# Fitting a nanobody to proteasome assembly chaperone 3

A sheet covered in hydrophobic side chains poses a problem of shape: a binder must bury them closely, with few polar groups to hold it in register. Proteasome assembly chaperone 3 from Sphaeropleales presented such a site, with strands rich in isoleucine, valine and leucine bordered by more polar loops. None of these binders was made or assayed; all structures and outcomes were computed.

Target sequence: MSTASSSIPAGFPVAVKSVAVDIDGLATDIIINTYLDAIVLIASQLGTMGTIIQAKQDATFEGKTTFSTSVLVGKRDEPLLTVAARQLVEHANSKGITKPLLCCLAFKEHTLETVKQLLAVVKEQQLL

Starting nanobody: QVKLEESGGGLVQAGGSLRLSCAASGRTFSIFFMGWFRQTPGKERELVAAIFLLIGRTHYADSVKGRFTISRDNAKSTVYLQMNSLKPEDTAVYYCAALSVPGAELYWGPGTQVTVSS

Structure prediction before any mutation:
């Protein structure tokens, strides 16, 4: 039986979800760790090393919600990974989630189709 | 805040083994990721091995798969890099890095030199 969040350290996840799917015909593990102050999303294909991108909601200005991204670990010249992270946090926000999202994304090829399939899985499996 | 200190580097013959340790101190319960990077002069740091704490998921660069193993001490915020079958091209400064959930801050250790002689 789980206890209230006051007994859980900030660095301990309060929920974990995982799925294994094919994206672009390659086995892909998607793991979502929800923490008190952040969500870590890992999407990786067969031992690839990836990029960690923080995506977060900016402070609301004039009734508009905007989102920003920053690369924490990995290549900074992967714009499609940045697009994926932005779309993931926008989706999470549409579900009422305001926590920053830490996206650990590692695919063999980073194409628009890869991004679309990742987003589709997250939505269809209700991971966020 | 988090402080990282590496140890275990040194000189070793090709084919030999070394075990690197990275001890984290400070707000260590907030760390969700720890990894080892290496750097040679004139090149950018490359991620060698990583572990997502709590779930234990590990990742390796292709150049080290089957030879290097990242692991953790379940009782402490310490990770290890066991390096077997070392090659001269593994020569580098090895850095430990960690990411924590409050603020998503990336922390680095000062680095430890690994030199593999042929």

Residues are numbered sequentially along each chain, not by an antibody convention. All three binding loops (CDR1, CDR2 and CDR3) met the target, as did part of the framework. Each variant was built on the running best, initially the starting design.

## 1. L99W

The model indicated that L99W weakened the interface. In CDR3, L99 had rested against target I52 and L72, whereas the variant could not be placed reliably. Tryptophan may have been too bulky for this aliphatic patch, and it was not kept.

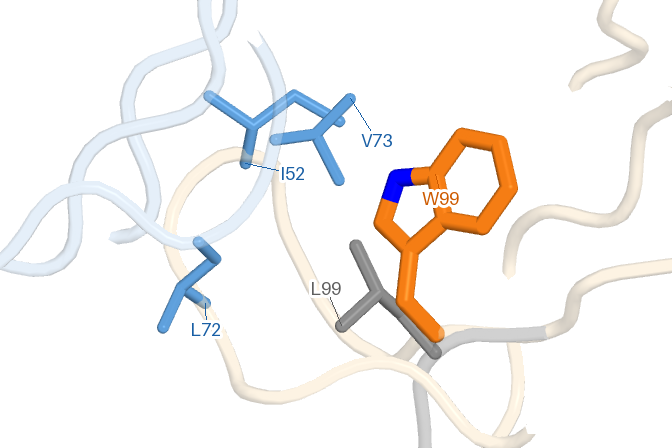
L99W overlaid on the earlier pose near target I52, L72 and V73, with the old side chain gray, the new one orange and target residues blue. Each close-up shows one of several predicted models, with close polar atoms joined by dashes; the text counts only contacts that most of the models share.

## 2. F33L+A104Y

The change was F33L+A104Y, and the predicted hold on the target was looser. Binder F33 in CDR1 had covered target I52, and A104 in CDR3 had met target L102. No dependable binding mode emerged to distinguish lost coverage from added crowding. Both replacements were dropped.

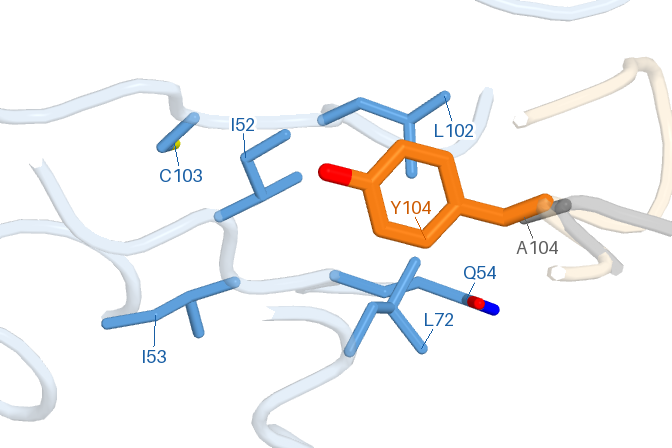
A104Y overlaid on the earlier pose near target Q54, L72 and L102.

## 3. L99F

Versus the running best, L99F was predicted to bind worse and was discarded. Leucine's fit against target I52 and L72 gave way to an uncertain placement. Since phenylalanine is also hydrophobic, shape probably mattered here.

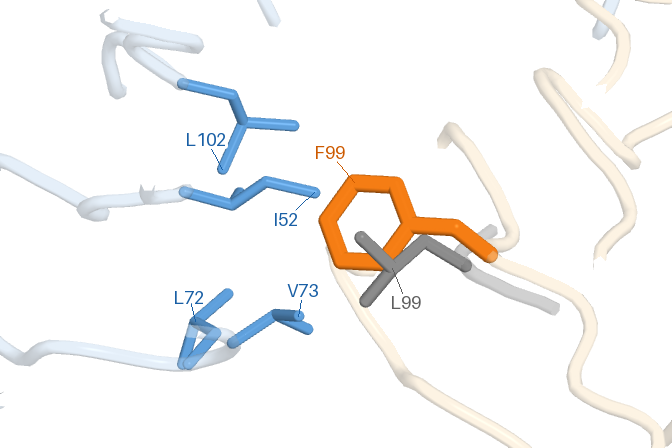
L99F beside target I52, L72 and V73.

## 4. F52W+A104R

When introduced together, F52W+A104R impaired predicted binding, and neither was retained. In CDR2, F52 had lain on target I42 and C104, while binder A104 had touched target L102. The new geometry was unresolved; either the larger ring or a charge near hydrophobic surface could have been responsible.

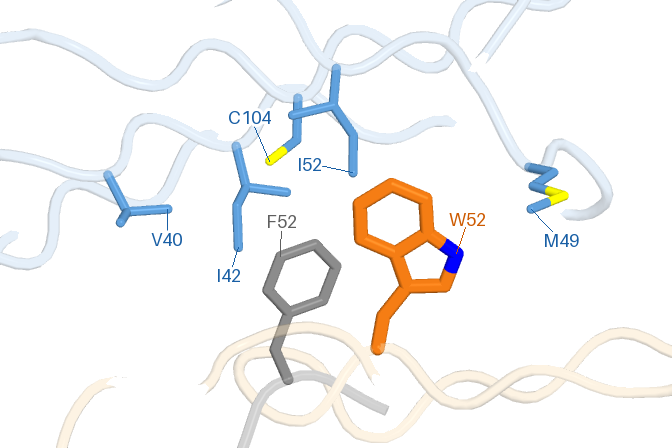
F52W near target I42, M49 and C104.

## 5. F32L

Following F32L, the modelled complex was less stable and had no well-defined arrangement. The CDR1 phenylalanine had spanned target V40 and L102, which the smaller leucine perhaps could not do. Binder F32 stayed.

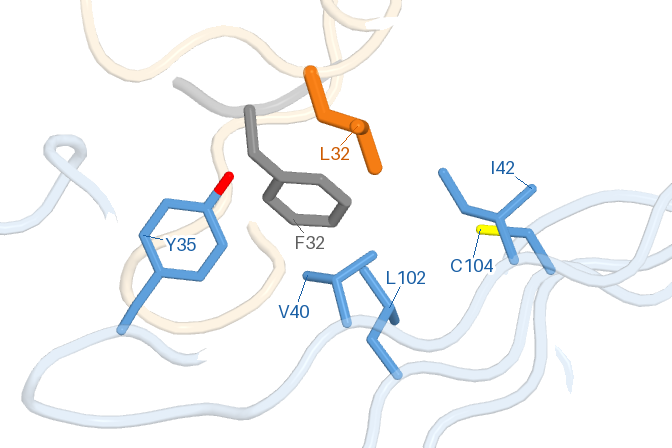
F32L near target Y35, V40 and L102.

## 6. F52V+V101K

According to the model, F52V+V101K weakened the interface, so the pair was dropped. It removed the ring over target I42 and C104 and put a charge where a CDR3 valine had met target Y35 and A38. Either could have been costly, but the new contacts could not be established.

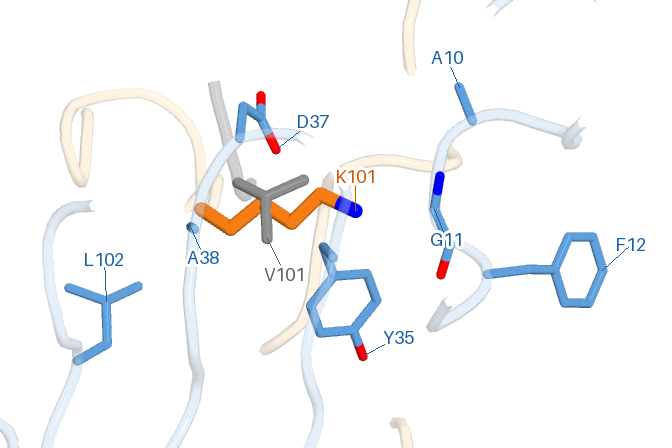
V101K near target Y35, D37 and A38.

## 7. F29M+L99P

With F29M+L99P, the computed hold was looser, and neither was kept. In CDR1, F29 had leaned on target P9, while binder L99 had covered target I52 and L72. The variant's orientation was uncertain. Proline restricts the backbone and may have distorted CDR3, although its effect was not isolated.

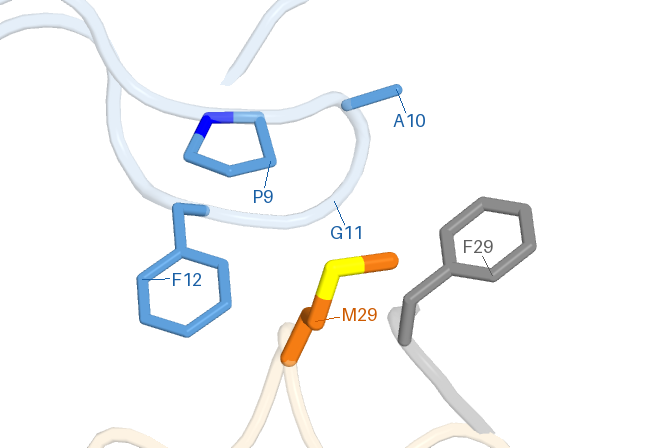
F29M beside target P9, A10, G11 and F12.

## 8. V101I

Compared with the running best, V101I was expected to bind about equally well. Valine had contacted target Y35 and A38; isoleucine kept Y35 and exchanged A38 for G11 and V40. The site apparently accommodated an extra carbon without rewarding it, and valine remained.

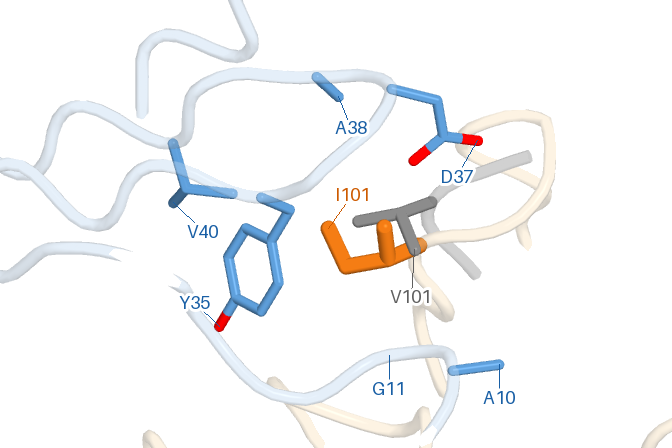
V101I among target G11, Y35, A38 and V40.

## 9. V101I+L106I

Introducing V101I+L106I had essentially no effect on predicted binding. Binder I101 still met target Y35. Further along CDR3, L106 had pressed against target V73, but I106 only grazed L72 and V73, suggesting some tolerance at this contact. The pair was not adopted.

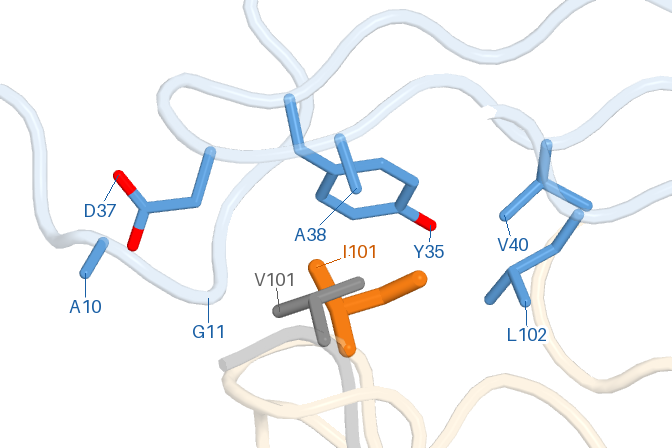
V101I near target Y35, A38 and L102.

## 10. F52G+R57H

After F52G+R57H, the predicted complex was less stable, and the pair was rejected. Glycine removed the ring covering target I42 and C104. Histidine, short and mostly neutral, was unlikely to preserve the salt bridge from CDR2 R57 to target D29. No reliable structure resulted, and the two effects could not be separated.

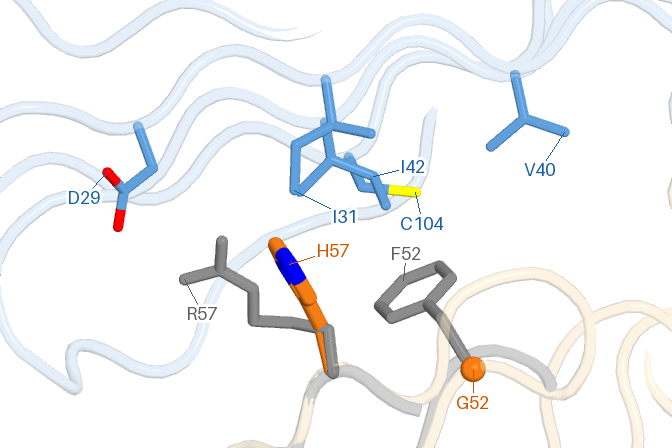
F52G+R57H overlaid on the earlier pose near target D29, I42 and C104.

## 11. S30T+L99F

The model gave S30T+L99F a weaker interface, with no settled orientation. In CDR1, S30 had only brushed target G11, whereas binder L99 had sat against target I52 and L72. L99F had already been unfavorable alone and could account for the result. Neither replacement was kept.

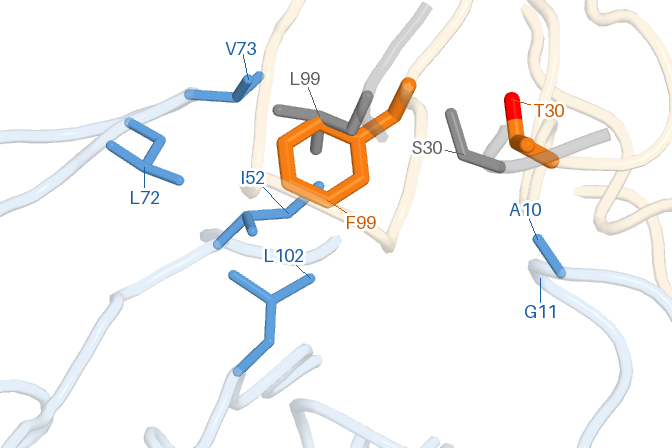
S30T+L99F with target G11, I52 and L72.

## 12. F29D+A104L

For F29D+A104L, the predicted hold was neither clearly tighter nor looser. Binder D29 only skimmed target P9 and G11, giving up phenylalanine's packing on P9. Binder L104 reached target A38 and Q54 as well as L102, and binder F33, A50 and F52 gained contact with target M49. Gains and losses may have cancelled, and the running best stood.

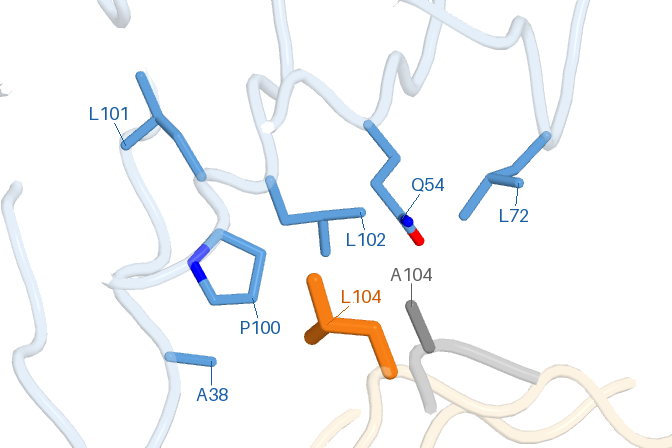
A104L near target A38, Q54 and L102.

## 13. L99Y

Against the running best, L99Y was computed to bind worse and was set aside. No trustworthy arrangement replaced leucine's contacts with target I52 and L72. Tyrosine thus followed phenylalanine and tryptophan, suggesting that rigid aromatic rings fitted this patch poorly.

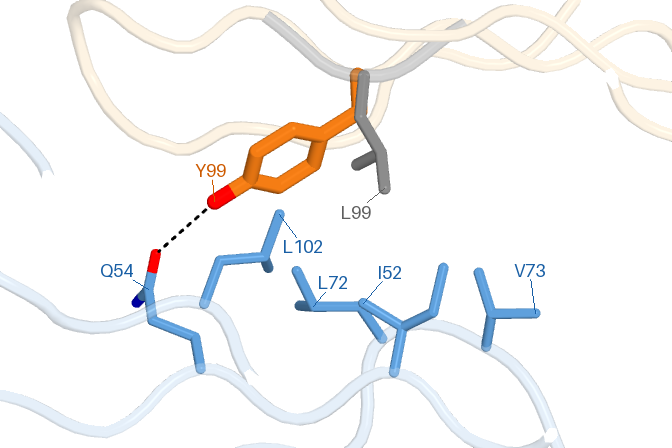
L99Y beside target I52, Q54 and L72.

## 14. F33W+P102T

When introduced into this binder, F33W+P102T greatly improved predicted binding and became the running best. Binder F33 had covered target I52, and W33 extended across both I52 and V73. In CDR3, T102 only grazed target D37, as proline had, while binder A104 lost its contact with target L102. Broader hydrophobic burial by the indole was a plausible cause, but removing proline could also have relaxed the loop.

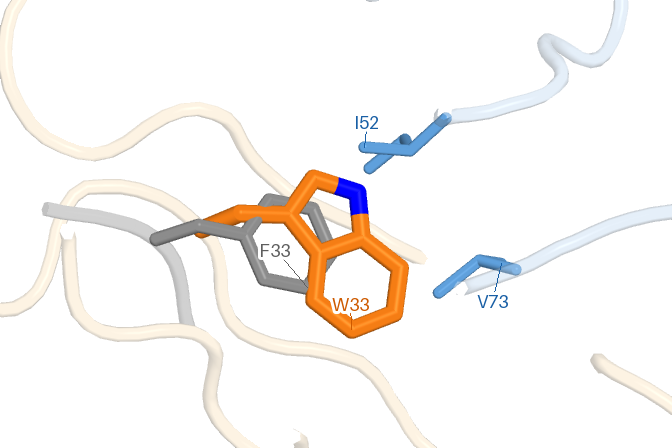
F33W beside target I52 and V73.

## 15. F29D+F52W

Following F29D+F52W, the modelled complex was less stable. Binder F29 had lightly touched target A10, G11 and F12, and aspartate formed a backbone-to-backbone hydrogen bond with G11. Binder W52 retained target I42 and C104 and added I52. These richer contacts did not explain the loss, and the pair was dropped.

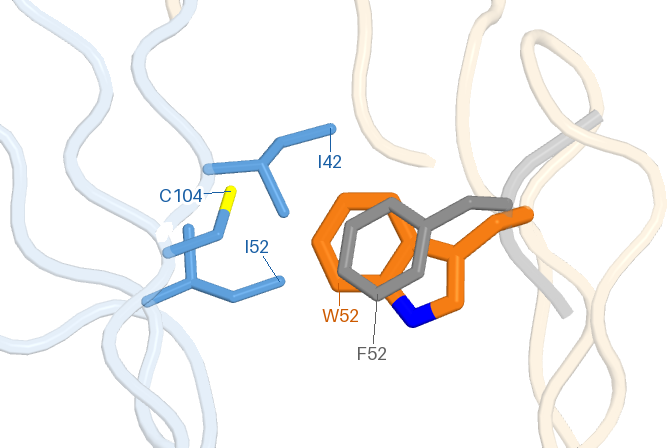
F52W beside target I42, I52 and C104.

## 16. T102S

The model indicated that T102S strengthened the interface, and it was carried forward. Threonine had made marginal contact with target D37, and serine had no persistent partner. Direct contacts therefore did not explain the gain; a small, unbranched residue may have suited the CDR3 conformation.

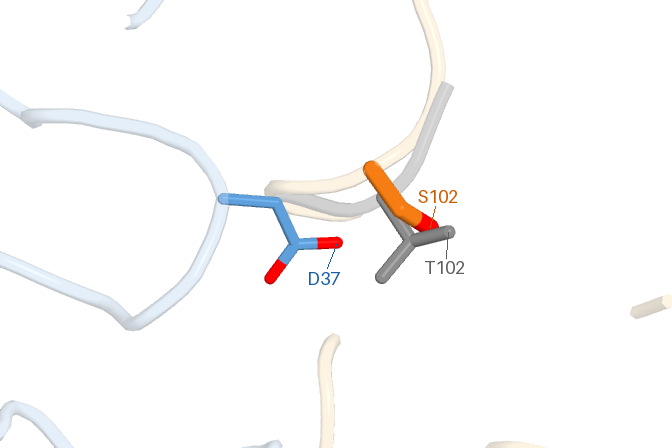
T102S near target D37.

## 17. H59Y

The replacement H59Y loosened the predicted hold. In CDR2, H59 had hydrogen-bonded to the backbone of target T48 while resting on M49. Tyrosine lay against both residues but lost the bond, for which extra packing apparently did not compensate. Histidine was retained.

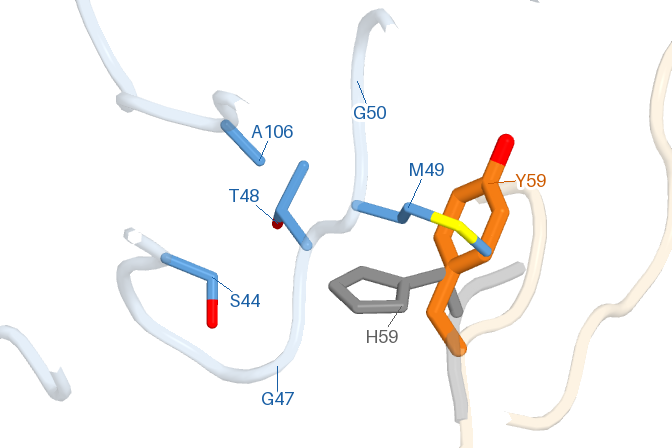
H59Y near target G47, T48 and M49.

## 18. F29D+I55V

Versus the running best, F29D+I55V was predicted to bind better, and both were kept. Binder position 29 traded packing on target A10 and G11 for a hydrogen bond between its backbone and that of G11. In CDR2, I55 had only skirted target I31, N33 and I42, whereas V55 settled onto I31. Either replacement could have contributed; F29D had given different outcomes with other partners.

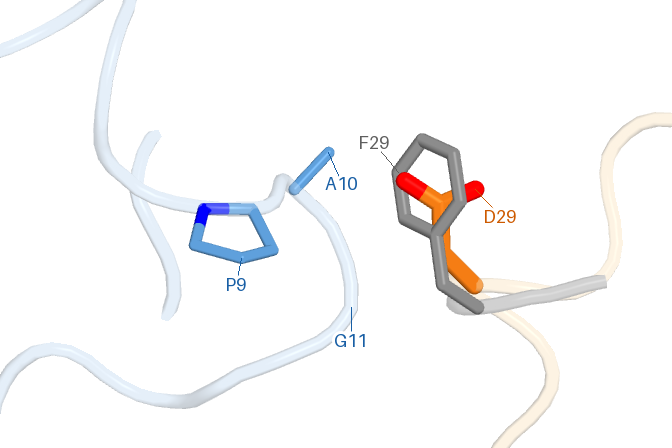
F29D beside target P9, A10 and G11.

## The resulting design

The overall best design carried F29D+F33W+I55V+P102S. Its interface was modelled with confidence, and it was predicted to bind far better than the start.

Final sequence: QVKLEESGGGLVQAGGSLRLSCAASGRTDSIFWMGWFRQTPGKERELVAAIFLLVGRTHYADSVKGRFTISRDNAKSTVYLQMNSLKPEDTAVYYCAALSVSGAELYWGPGTQVTVSS

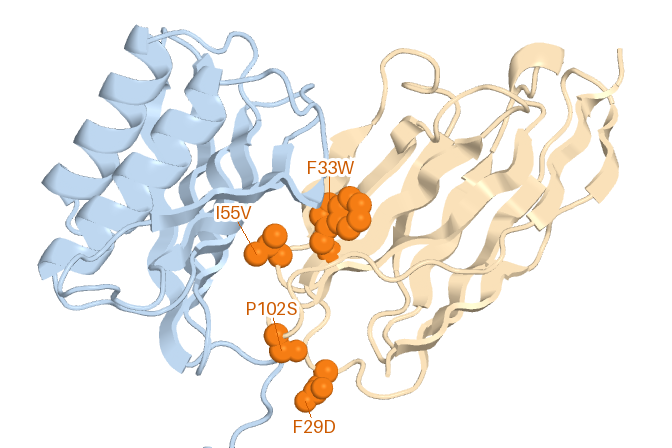
The final complex, with the target pale blue, the binder pale orange and side chains that differ from the start as orange spheres.

## What this target asked of a binder

The predictions favored a hydrophobic center with closely matched shapes. Binder aromatics covered the strands: F32 on target V40 and L102, W33 on target I52 and V73, and F52 on target I42 and C104. Aliphatic residues completed the surface, notably binder L99 on target I52 and L72, V55 on target I31, V101 on target Y35 and L102, and L106 on target V73.

At the rim, the favored design used directional polar contacts. Binder R57 formed a salt bridge with target D29 and a hydrogen bond with target S44. Binder H59, framework K65 and the backbone of binder D29 bonded to the target backbone at T48, G47 and G11, respectively. Serine was preferred to threonine at binder position 102 despite lacking a steady contact.

The predictions argued against aromatics at binder position 99, leucine at 32 and tyrosine at 59. Every variant that replaced binder F52 also fared worse, although each carried a second replacement. Added bulk and added contacts were not, by themselves, reliable routes to better predicted binding.